Designing an antibody against a 4Fe-4S dicluster protein

A lone phenylalanine sits between an arginine and a cysteine in a loop of the target, a 4Fe-4S dicluster domain-containing protein from Eubacteriales. The binder is an antibody Fv. All structures and binding outcomes here are computed predictions, and none comes from an experiment.

Target sequence: MANEMNVQEEKTVYYILDNCTRCGRCAQKCPLHALVPRQGHYRIDLRFCDGCGICYDICPIGAVARESACKQET

Starting design: VH: EVQLVESGGGLVQPGGSLRLSCAASGFTSDAYIDHWVRQAPGKGLEWVASIGGTSGSTSYADSVKGRFTISADTSKNTAYLQMNSLRAEDTAVYYCAREEIIYDSSGRRLLLYYWGQGTLVTVSS VL: DIQMTQSPSSLSASVGDRVTITCRASQSISSKYLAWYQQKPGKAPKLLIYSASNLASGVPSRFSGSRSGTDFTLTISSLQPEDFATYYCQQLGYSPSLTFGQGTKVELK

Co-folded model of the target and the binder:
């Protein structure tokens, strides 16, 4: 049985905290171009975001947070 | 009947500049990413640059960083590639492509790629 | 950075042959981010397969895509005269934002 559950059914929700300095590292590295610049800090456009977590891992000041979503098992 | 039309290609000397345009028409989605992809004569496809249609964020291949700038005018539904400090190895057909961000009923993103016909850039003395 | 390595670089085949092309990612990627393109001389590439295994609109069912680990495979079950072309895999996912394989040219034997 080569096919298992679709592992793409859930994603972690990421968002930007108020300590963001708008350095732009996350936007430059996001493969899906989901980081939208705002006056105070970036915002993640969830239409584009696939929950990959690259922005969370690369932020130098920890300004990207994640939420535990209620997961639906399939 | 969606369409992408590239323009601005031509013959230019090394060190020169060109600005390519990619005019989009017939698209209804506001969630998209525009790409420039080039192909040197007899060679494979090489990604050059991308710009998010909403975010305006950009990314570049290492081979063009610092020399090329991708931009967009969303009111004209047009993407641009400003190419400076051109070199012989930049000779290629330049395609623009649009990726629309779409989700299907299973939650999976359905990636739709539309391509223009290409515009030739020749860098030669 | 992610490298996409196609094999073979070229192949010769006859009409009716089963053709298999492999694209190996240098690290694990989601199938969602893998696409296959067909390109004929003088033409823009045409999307064949998206998300590793889904046929794009208008693509004949003789084309199929699959995955085993970091190897992605494009199969043409019975090669037709219009299938002589160059095929590219493409990834989206990690740095750089897009990477193409080097291409596989399918030629008439």
């Amino acid at each position: 049985m080569a096919n298992e559950m679709n592992v793409q059914e859930e994603k972690t929700v990421y968002y930007i905290l108020d300590n963001c300095t708008r350095c732009g590292r996350c936007a430059q590295k996001c493969p899906l171009h989901a980081l939208v610049p705002r006056q105070g800090h970036y915002r993640i456009d969830l239409r584009f975001c696939d929950g990959c977590g690259i922005c969370y891992d690369i932020c130098p000041i920890g300004a990207v947070a994640r939420e535990s979503a209620c997961k639906q098992e399939t | 009947e969606v369409q992408l039309v590239e323009s601005g290609g031509g013959l230019v000397q090394p060190g020169g500049s060109l600005r390519l345009s990619c005019a989009a028409s017939g698209f209804t989605s506001d969630a998209y990413i525009d790409h420039w992809v080039r192909q040197a004569p007899g060679k494979g496809l090489e990604w050059v640059a991308s710009i998010g249609g909403t975010s305006g964020s950009t990314s570049y291949a290492d081979s063009v960083k610092g020399r090329f700038t991708i931009s967009a005018d969303t009111s004209k539904n047009t993407a641009y590639l400003q190419m400076n400090s051109l070199r012989a190895e930049d000779t290629a057909v330049y395609y623009c492509a649009r990726e629309e961000i779409i989700y299907d009923s299973s939650g999976r993103r359905l990636l739709l790629y539309y391509w223009g016909q290409g515009t030739l850039v020749t860098v030669s003395s | 950075d992610i490298q996409m390595t196609q094999s073979p670089s070229s192949l010769s085949a006859s009409v009716g042959d089963r053709v298999t092309i492999t694209c190996r990612a240098s690290q694990s990627i989601s199938s969602k981010y893998l696409a296959w393109y067909q390109q004929k001389p003088g033409k823009a590439p045409k999307l064949l397969i998206y998300s590793a295994s889904n046929l794009a609109s208008g693509v004949p069912s003789r084309f199929s895509g699959s995955r085993s680990g970091t190897d992605f495979t494009l199969t043409i079950s019975s090669l037709q005269p219009e299938d002589f072309a160059t095929y590219y895999c493409q990834q989206l996912g990690y740095s750089p934002s897009l990477t193409f394989g080097q291409g596989t040219k399918v030629e008439l034997k």

Residues are numbered sequentially along each chain. Each round makes one mutation in the parent, the best design so far.

Problem 1. Would you expect heavy-chain S57→I to help the binder engage the target?

Solution. No, it should hinder engagement severely. In CDR-H2, S57 hydrogen-bonds to target H33 through both backbone and side chain. Isoleucine lacks the hydroxyl, which may matter, but the mutant has no reliable pose to confirm this. The parent stays.

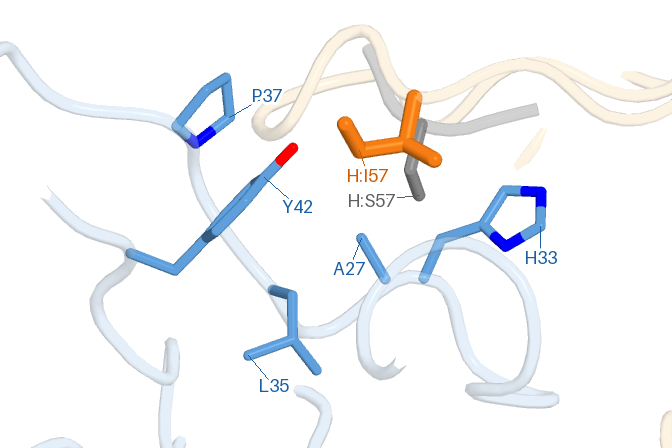
Heavy-chain S57→I near target A27, H33 and P37, with the old side chain gray, the new one orange and target residues blue. Dashes in these pictures mark polar contacts in a single prediction; the text goes by what most predictions agree on, which may be fewer bonds.

Problem 2. Does heavy-chain R109→L leave the binder's affinity intact?

Solution. No, predicted affinity plummets. R109, in CDR-H3, lies against target L32 and hydrogen-bonds to the backbone of target F48. The leucine mutant cannot be placed with confidence; its shorter, branched side chain may fit poorly. It is discarded.

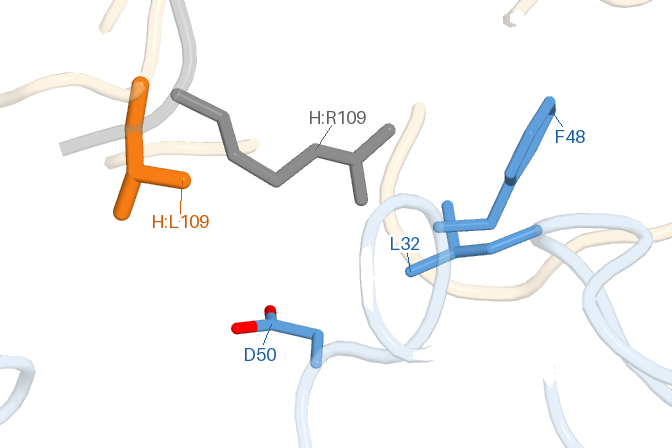
Heavy-chain R109→L, laid onto the parent's pose, near target L32, F48 and D50.

Problem 3. Would heavy-chain I33→V leave the design binding any differently from the parent?

Solution. Yes, it is predicted to bind more weakly. I33, in CDR-H1, nestles against target L32, H33 and F48. Valine is one carbon smaller and may underfill that space, though its pose is uncertain. Isoleucine stays.

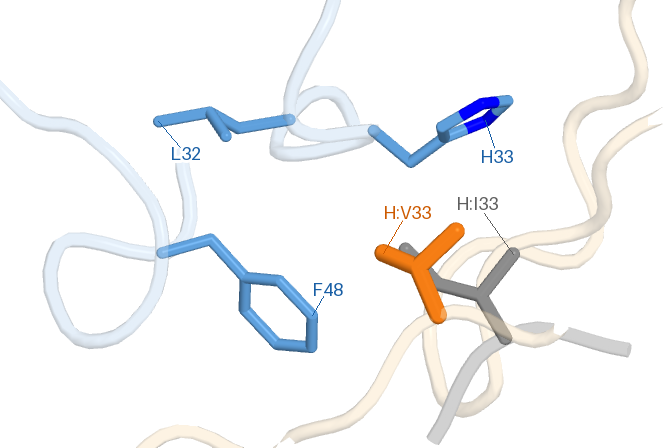
Heavy-chain I33→V beside target L32, H33 and F48.

Problem 4. Would you expect heavy-chain S57→L to improve engagement?

Solution. No, it should hinder it greatly. Leucine, like isoleucine, offers target H33 no side-chain hydrogen bond, and no dependable pose emerges. This parent appears to rely on the serine, which is retained.

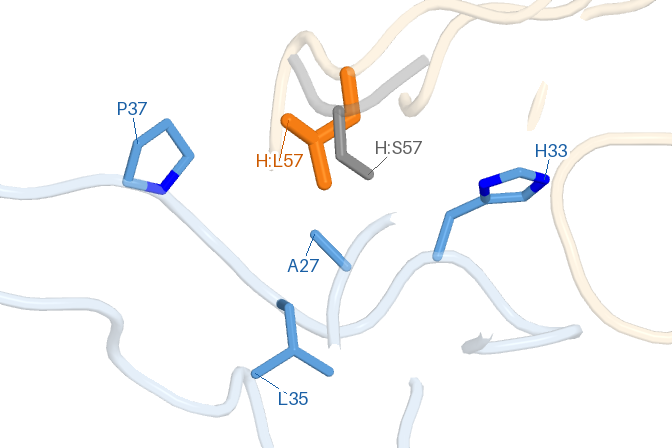
Heavy-chain S57→L near target A27, H33, L35 and P37.

Problem 5. Does light-chain Y33→R leave affinity intact?

Solution. It does more than that: predicted affinity rises. The CDR-L1 tyrosine touches and hydrogen-bonds to target D50. Arginine forms a salt bridge there and also reaches target L32, while heavy-chain S50 gains contact with target H33. Pairing opposite charges probably explains the benefit. This mutant becomes the parent.

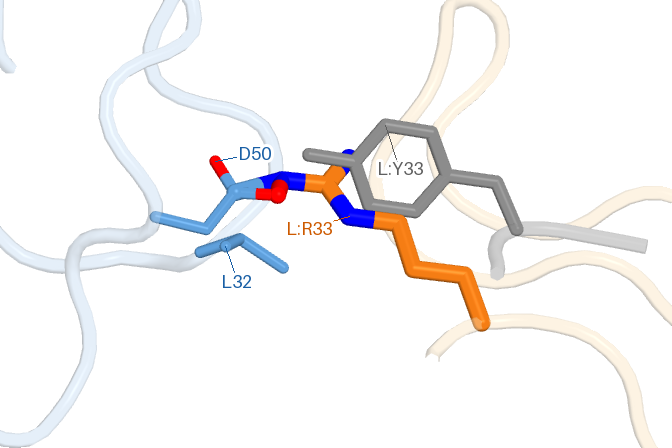
Light-chain Y33→R beside target L32 and D50.

Problem 6. Would heavy-chain S55→T change how the design binds?

Solution. Yes, the modelled binding is weaker. Both residues at this CDR-H2 position touch target V36 and hydrogen-bond to the backbone of target H33. Threonine adds contacts with target D45 and F48, but the pose shifts and heavy-chain T54 loses target F48. The extra methyl may crowd the spot, and serine stays.

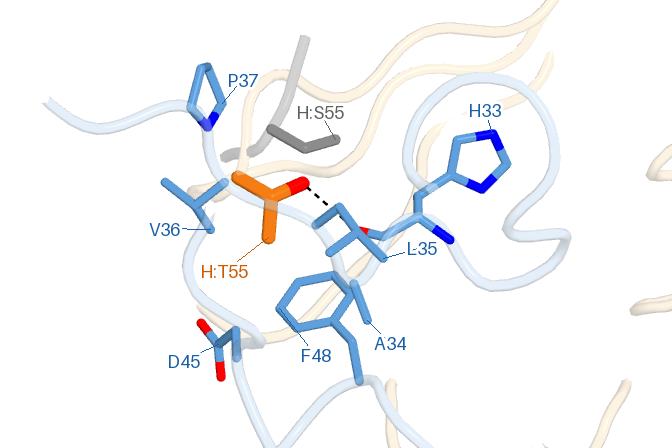
Heavy-chain S55→T among target H33, V36, D45 and F48.

Problem 7. Would you expect heavy-chain S106→V to help?

Solution. No, predicted engagement seems unaffected. This CDR-H3 serine has no lasting contact with the target, and valine only grazes target Q8, presumably too lightly to matter. The parent is unchanged.

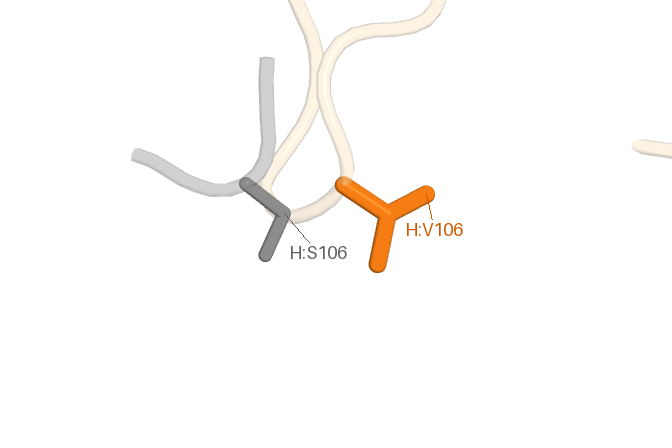
Heavy-chain S106→V, with no target residue near enough to draw.

Problem 8. Does heavy-chain T54→I preserve affinity?

Solution. Yes, predicted affinity is about the same. Threonine and isoleucine both rest on target V36 and F48 from CDR-H2, suggesting that either branched shape serves. Heavy-chain I101 gains contact with target R47, to no evident advantage, so the mutation is not kept.

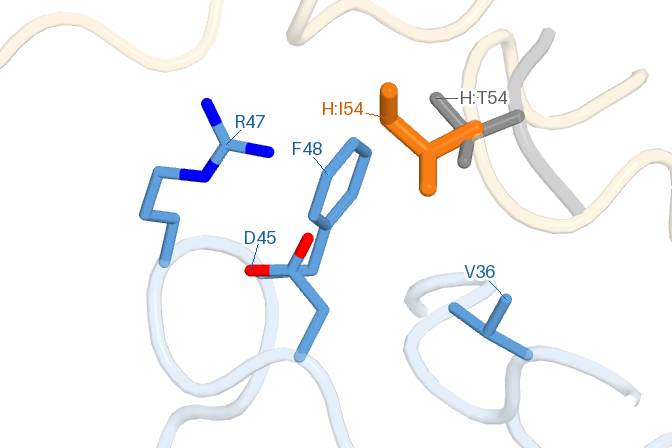
Heavy-chain T54→I near target V36, R47 and F48.

Problem 9. Would heavy-chain R109→M make the design bind any differently?

Solution. Yes, it is expected to bind more strongly. Methionine gives up arginine's hydrogen bond to the target F48 backbone but lies along target L32, F48, C49 and D50. Heavy-chain L111 picks up target L32 and light-chain Y94 picks up target I54, while heavy-chain S50 and S59 lose target H33.

A flexible, unbranched side chain may settle where leucine could not, although leucine was tried in an earlier parent. The mutation is carried forward.

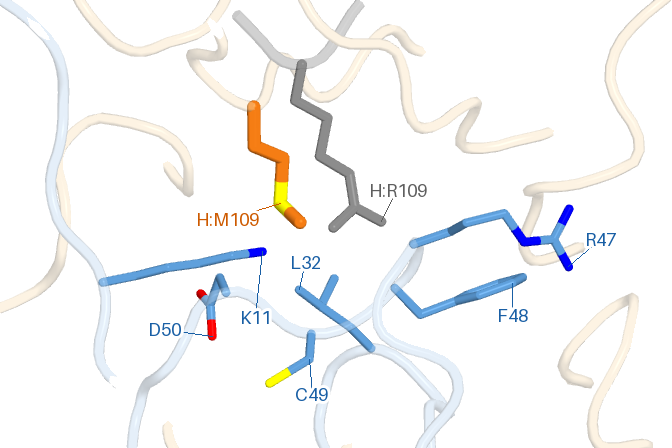
Heavy-chain R109→M beside target L32, F48, C49 and D50.

Problem 10. Would you expect heavy-chain E100→D to aid engagement?

Solution. No, it should hinder it badly. Neither residue holds a steady target contact, yet the pose moves. Heavy-chain M109 loses target F48 and D50, and heavy-chain L111 loses target L32. New contacts elsewhere with target R47 and H33 do not compensate. Glutamate may support the shape of CDR-H3, and it stays.

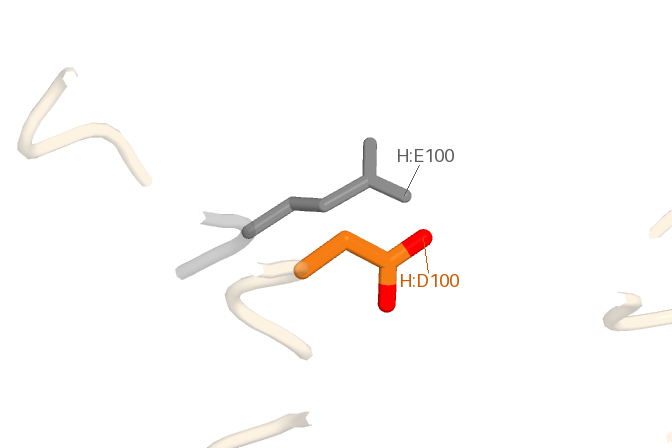
Heavy-chain E100→D, with no target residue within drawing range.

Problem 11. Does heavy-chain I33→T leave affinity intact?

Solution. No, computed affinity drops sharply. Threonine is smaller and more polar than the isoleucine that meets target L32, H33 and F48. No trustworthy pose results, but together with valine this suggests a need for nonpolar bulk. The mutant is dropped.

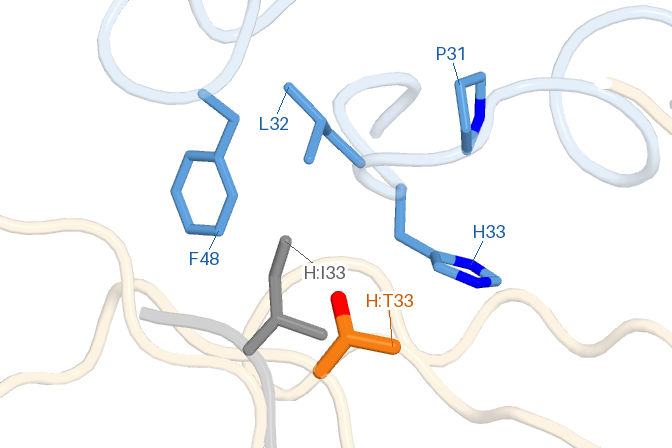
Heavy-chain I33→T near target L32, H33 and F48.

Problem 12. Would heavy-chain S55→N alter binding relative to the parent?

Solution. Yes, predicted binding is far weaker, and the pose is unresolved. Asparagine, like threonine, is larger than serine, so room beside target V36 and the H33 backbone may be limited. The parent stands.

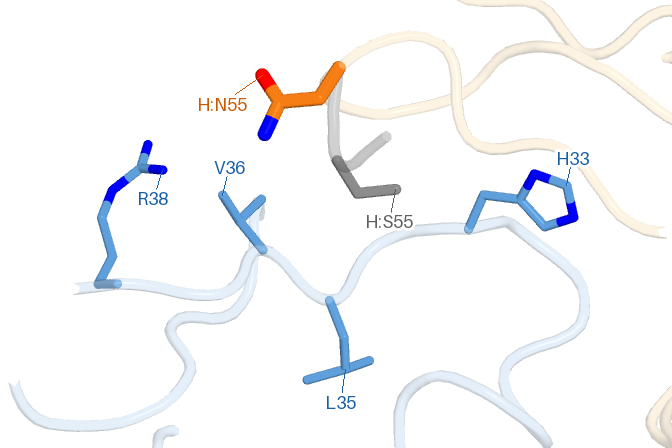
Heavy-chain S55→N near target H33, L35 and V36.

Problem 13. Would you expect light-chain P96→G to help the binder engage?

Solution. No, it should be a major hindrance. The CDR-L3 proline leans on target K29. Glycine removes its ring and may loosen the loop, though there is no firm pose to inspect. Proline remains.

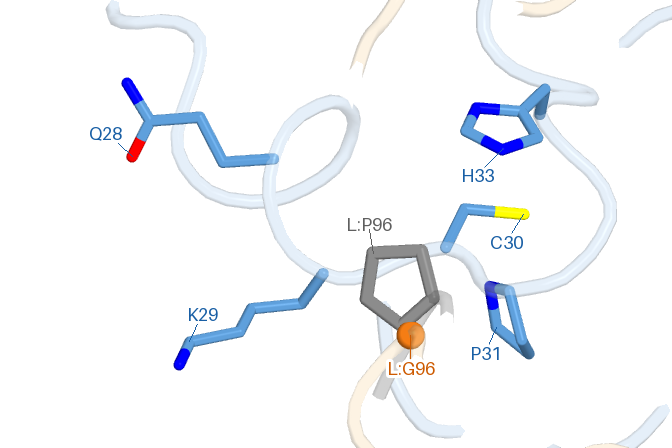
Light-chain P96→G near target K29, P31 and H33.

Problem 14. Does heavy-chain A31→V leave affinity as it is?

Solution. No, predicted affinity actually increases. In this parent the CDR-H1 alanine touches only target F48, whereas valine covers R47 too, plausibly burying more nonpolar surface. Heavy-chain M109 loses target F48 but gains a backbone hydrogen bond to target E9. This is the new parent.

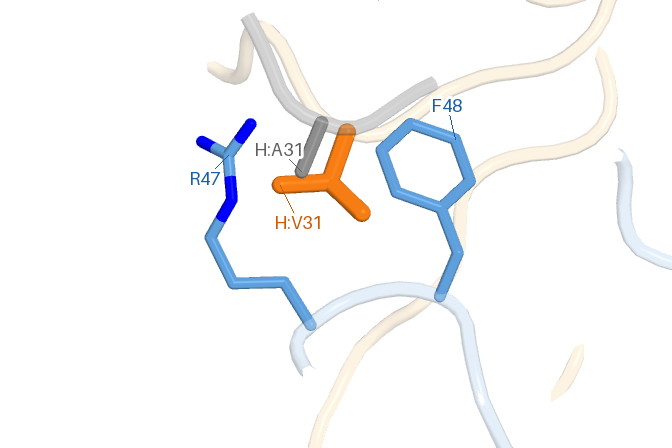
Heavy-chain A31→V beside target R47 and F48.

Problem 15. Would heavy-chain S57→I, made in the current parent, change binding?

Solution. No, predicted binding is essentially no different. Isoleucine loses serine's side-chain hydrogen bond to target H33, keeps the backbone one and adds contact with target A27 and P37. Hydrogen bonds from heavy-chain S55 to target H33 and from heavy-chain M109 to target E9 also disappear.

Gains and losses may cancel. The contrast with round 1 suggests that the intervening mutations make this position more forgiving, though none can be singled out. Serine stays.

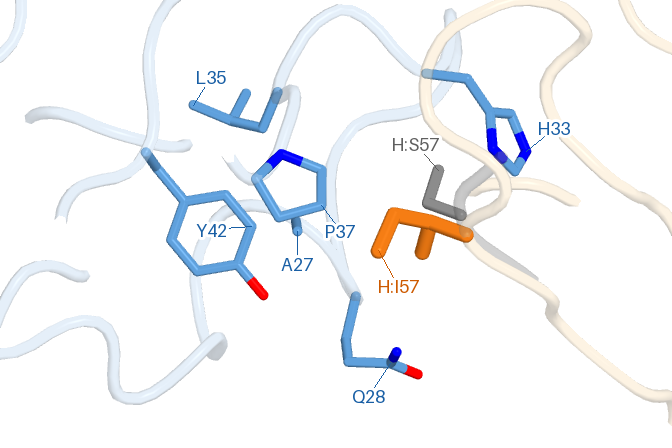
Heavy-chain S57→I near target A27, H33 and P37.

The best design carries light-chain Y33→R, heavy-chain R109→M and heavy-chain A31→V. It is predicted to bind far better than the starting design, with moderate confidence in the modelled interface.

Final design: VH: EVQLVESGGGLVQPGGSLRLSCAASGFTSDVYIDHWVRQAPGKGLEWVASIGGTSGSTSYADSVKGRFTISADTSKNTAYLQMNSLRAEDTAVYYCAREEIIYDSSGRMLLLYYWGQGTLVTVSS VL: DIQMTQSPSSLSASVGDRVTITCRASQSISSKRLAWYQQKPGKAPKLLIYSASNLASGVPSRFSGSRSGTDFTLTISSLQPEDFATYYCQQLGYSPSLTFGQGTKVELK

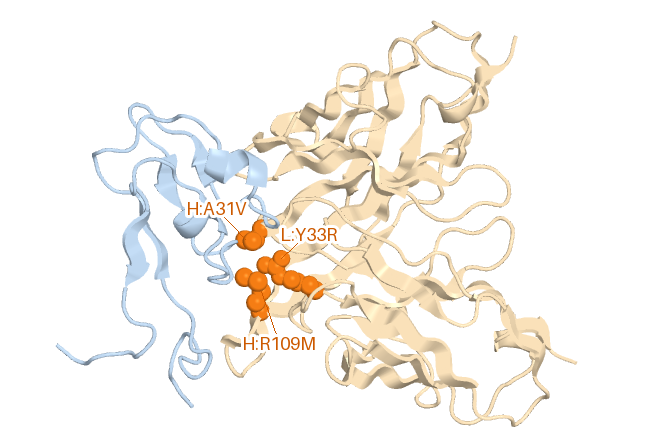
The final complex, with the target pale blue, the binder pale orange and side chains that differ from the start as orange spheres.

The predictions favor nonpolar cover over target L32 and F48: isoleucine at heavy-chain 33, valine at heavy-chain 31 and flexible methionine at heavy-chain 109, alongside heavy-chain I101 and L111. They also favor complementary charges, with light-chain R33 joining K32 at target D50, and the untested heavy-chain D30 pairing with target R47. Near target H33, they prefer a small serine at heavy-chain 55, while serine is the dependable choice at heavy-chain 57.

They argue against shrinking heavy-chain I33, enlarging heavy-chain S55 or placing leucine at heavy-chain 57 or 109, at least in the parents tried. Heavy-chain E100 and light-chain P96 are best preserved, perhaps because they hold their loops in shape.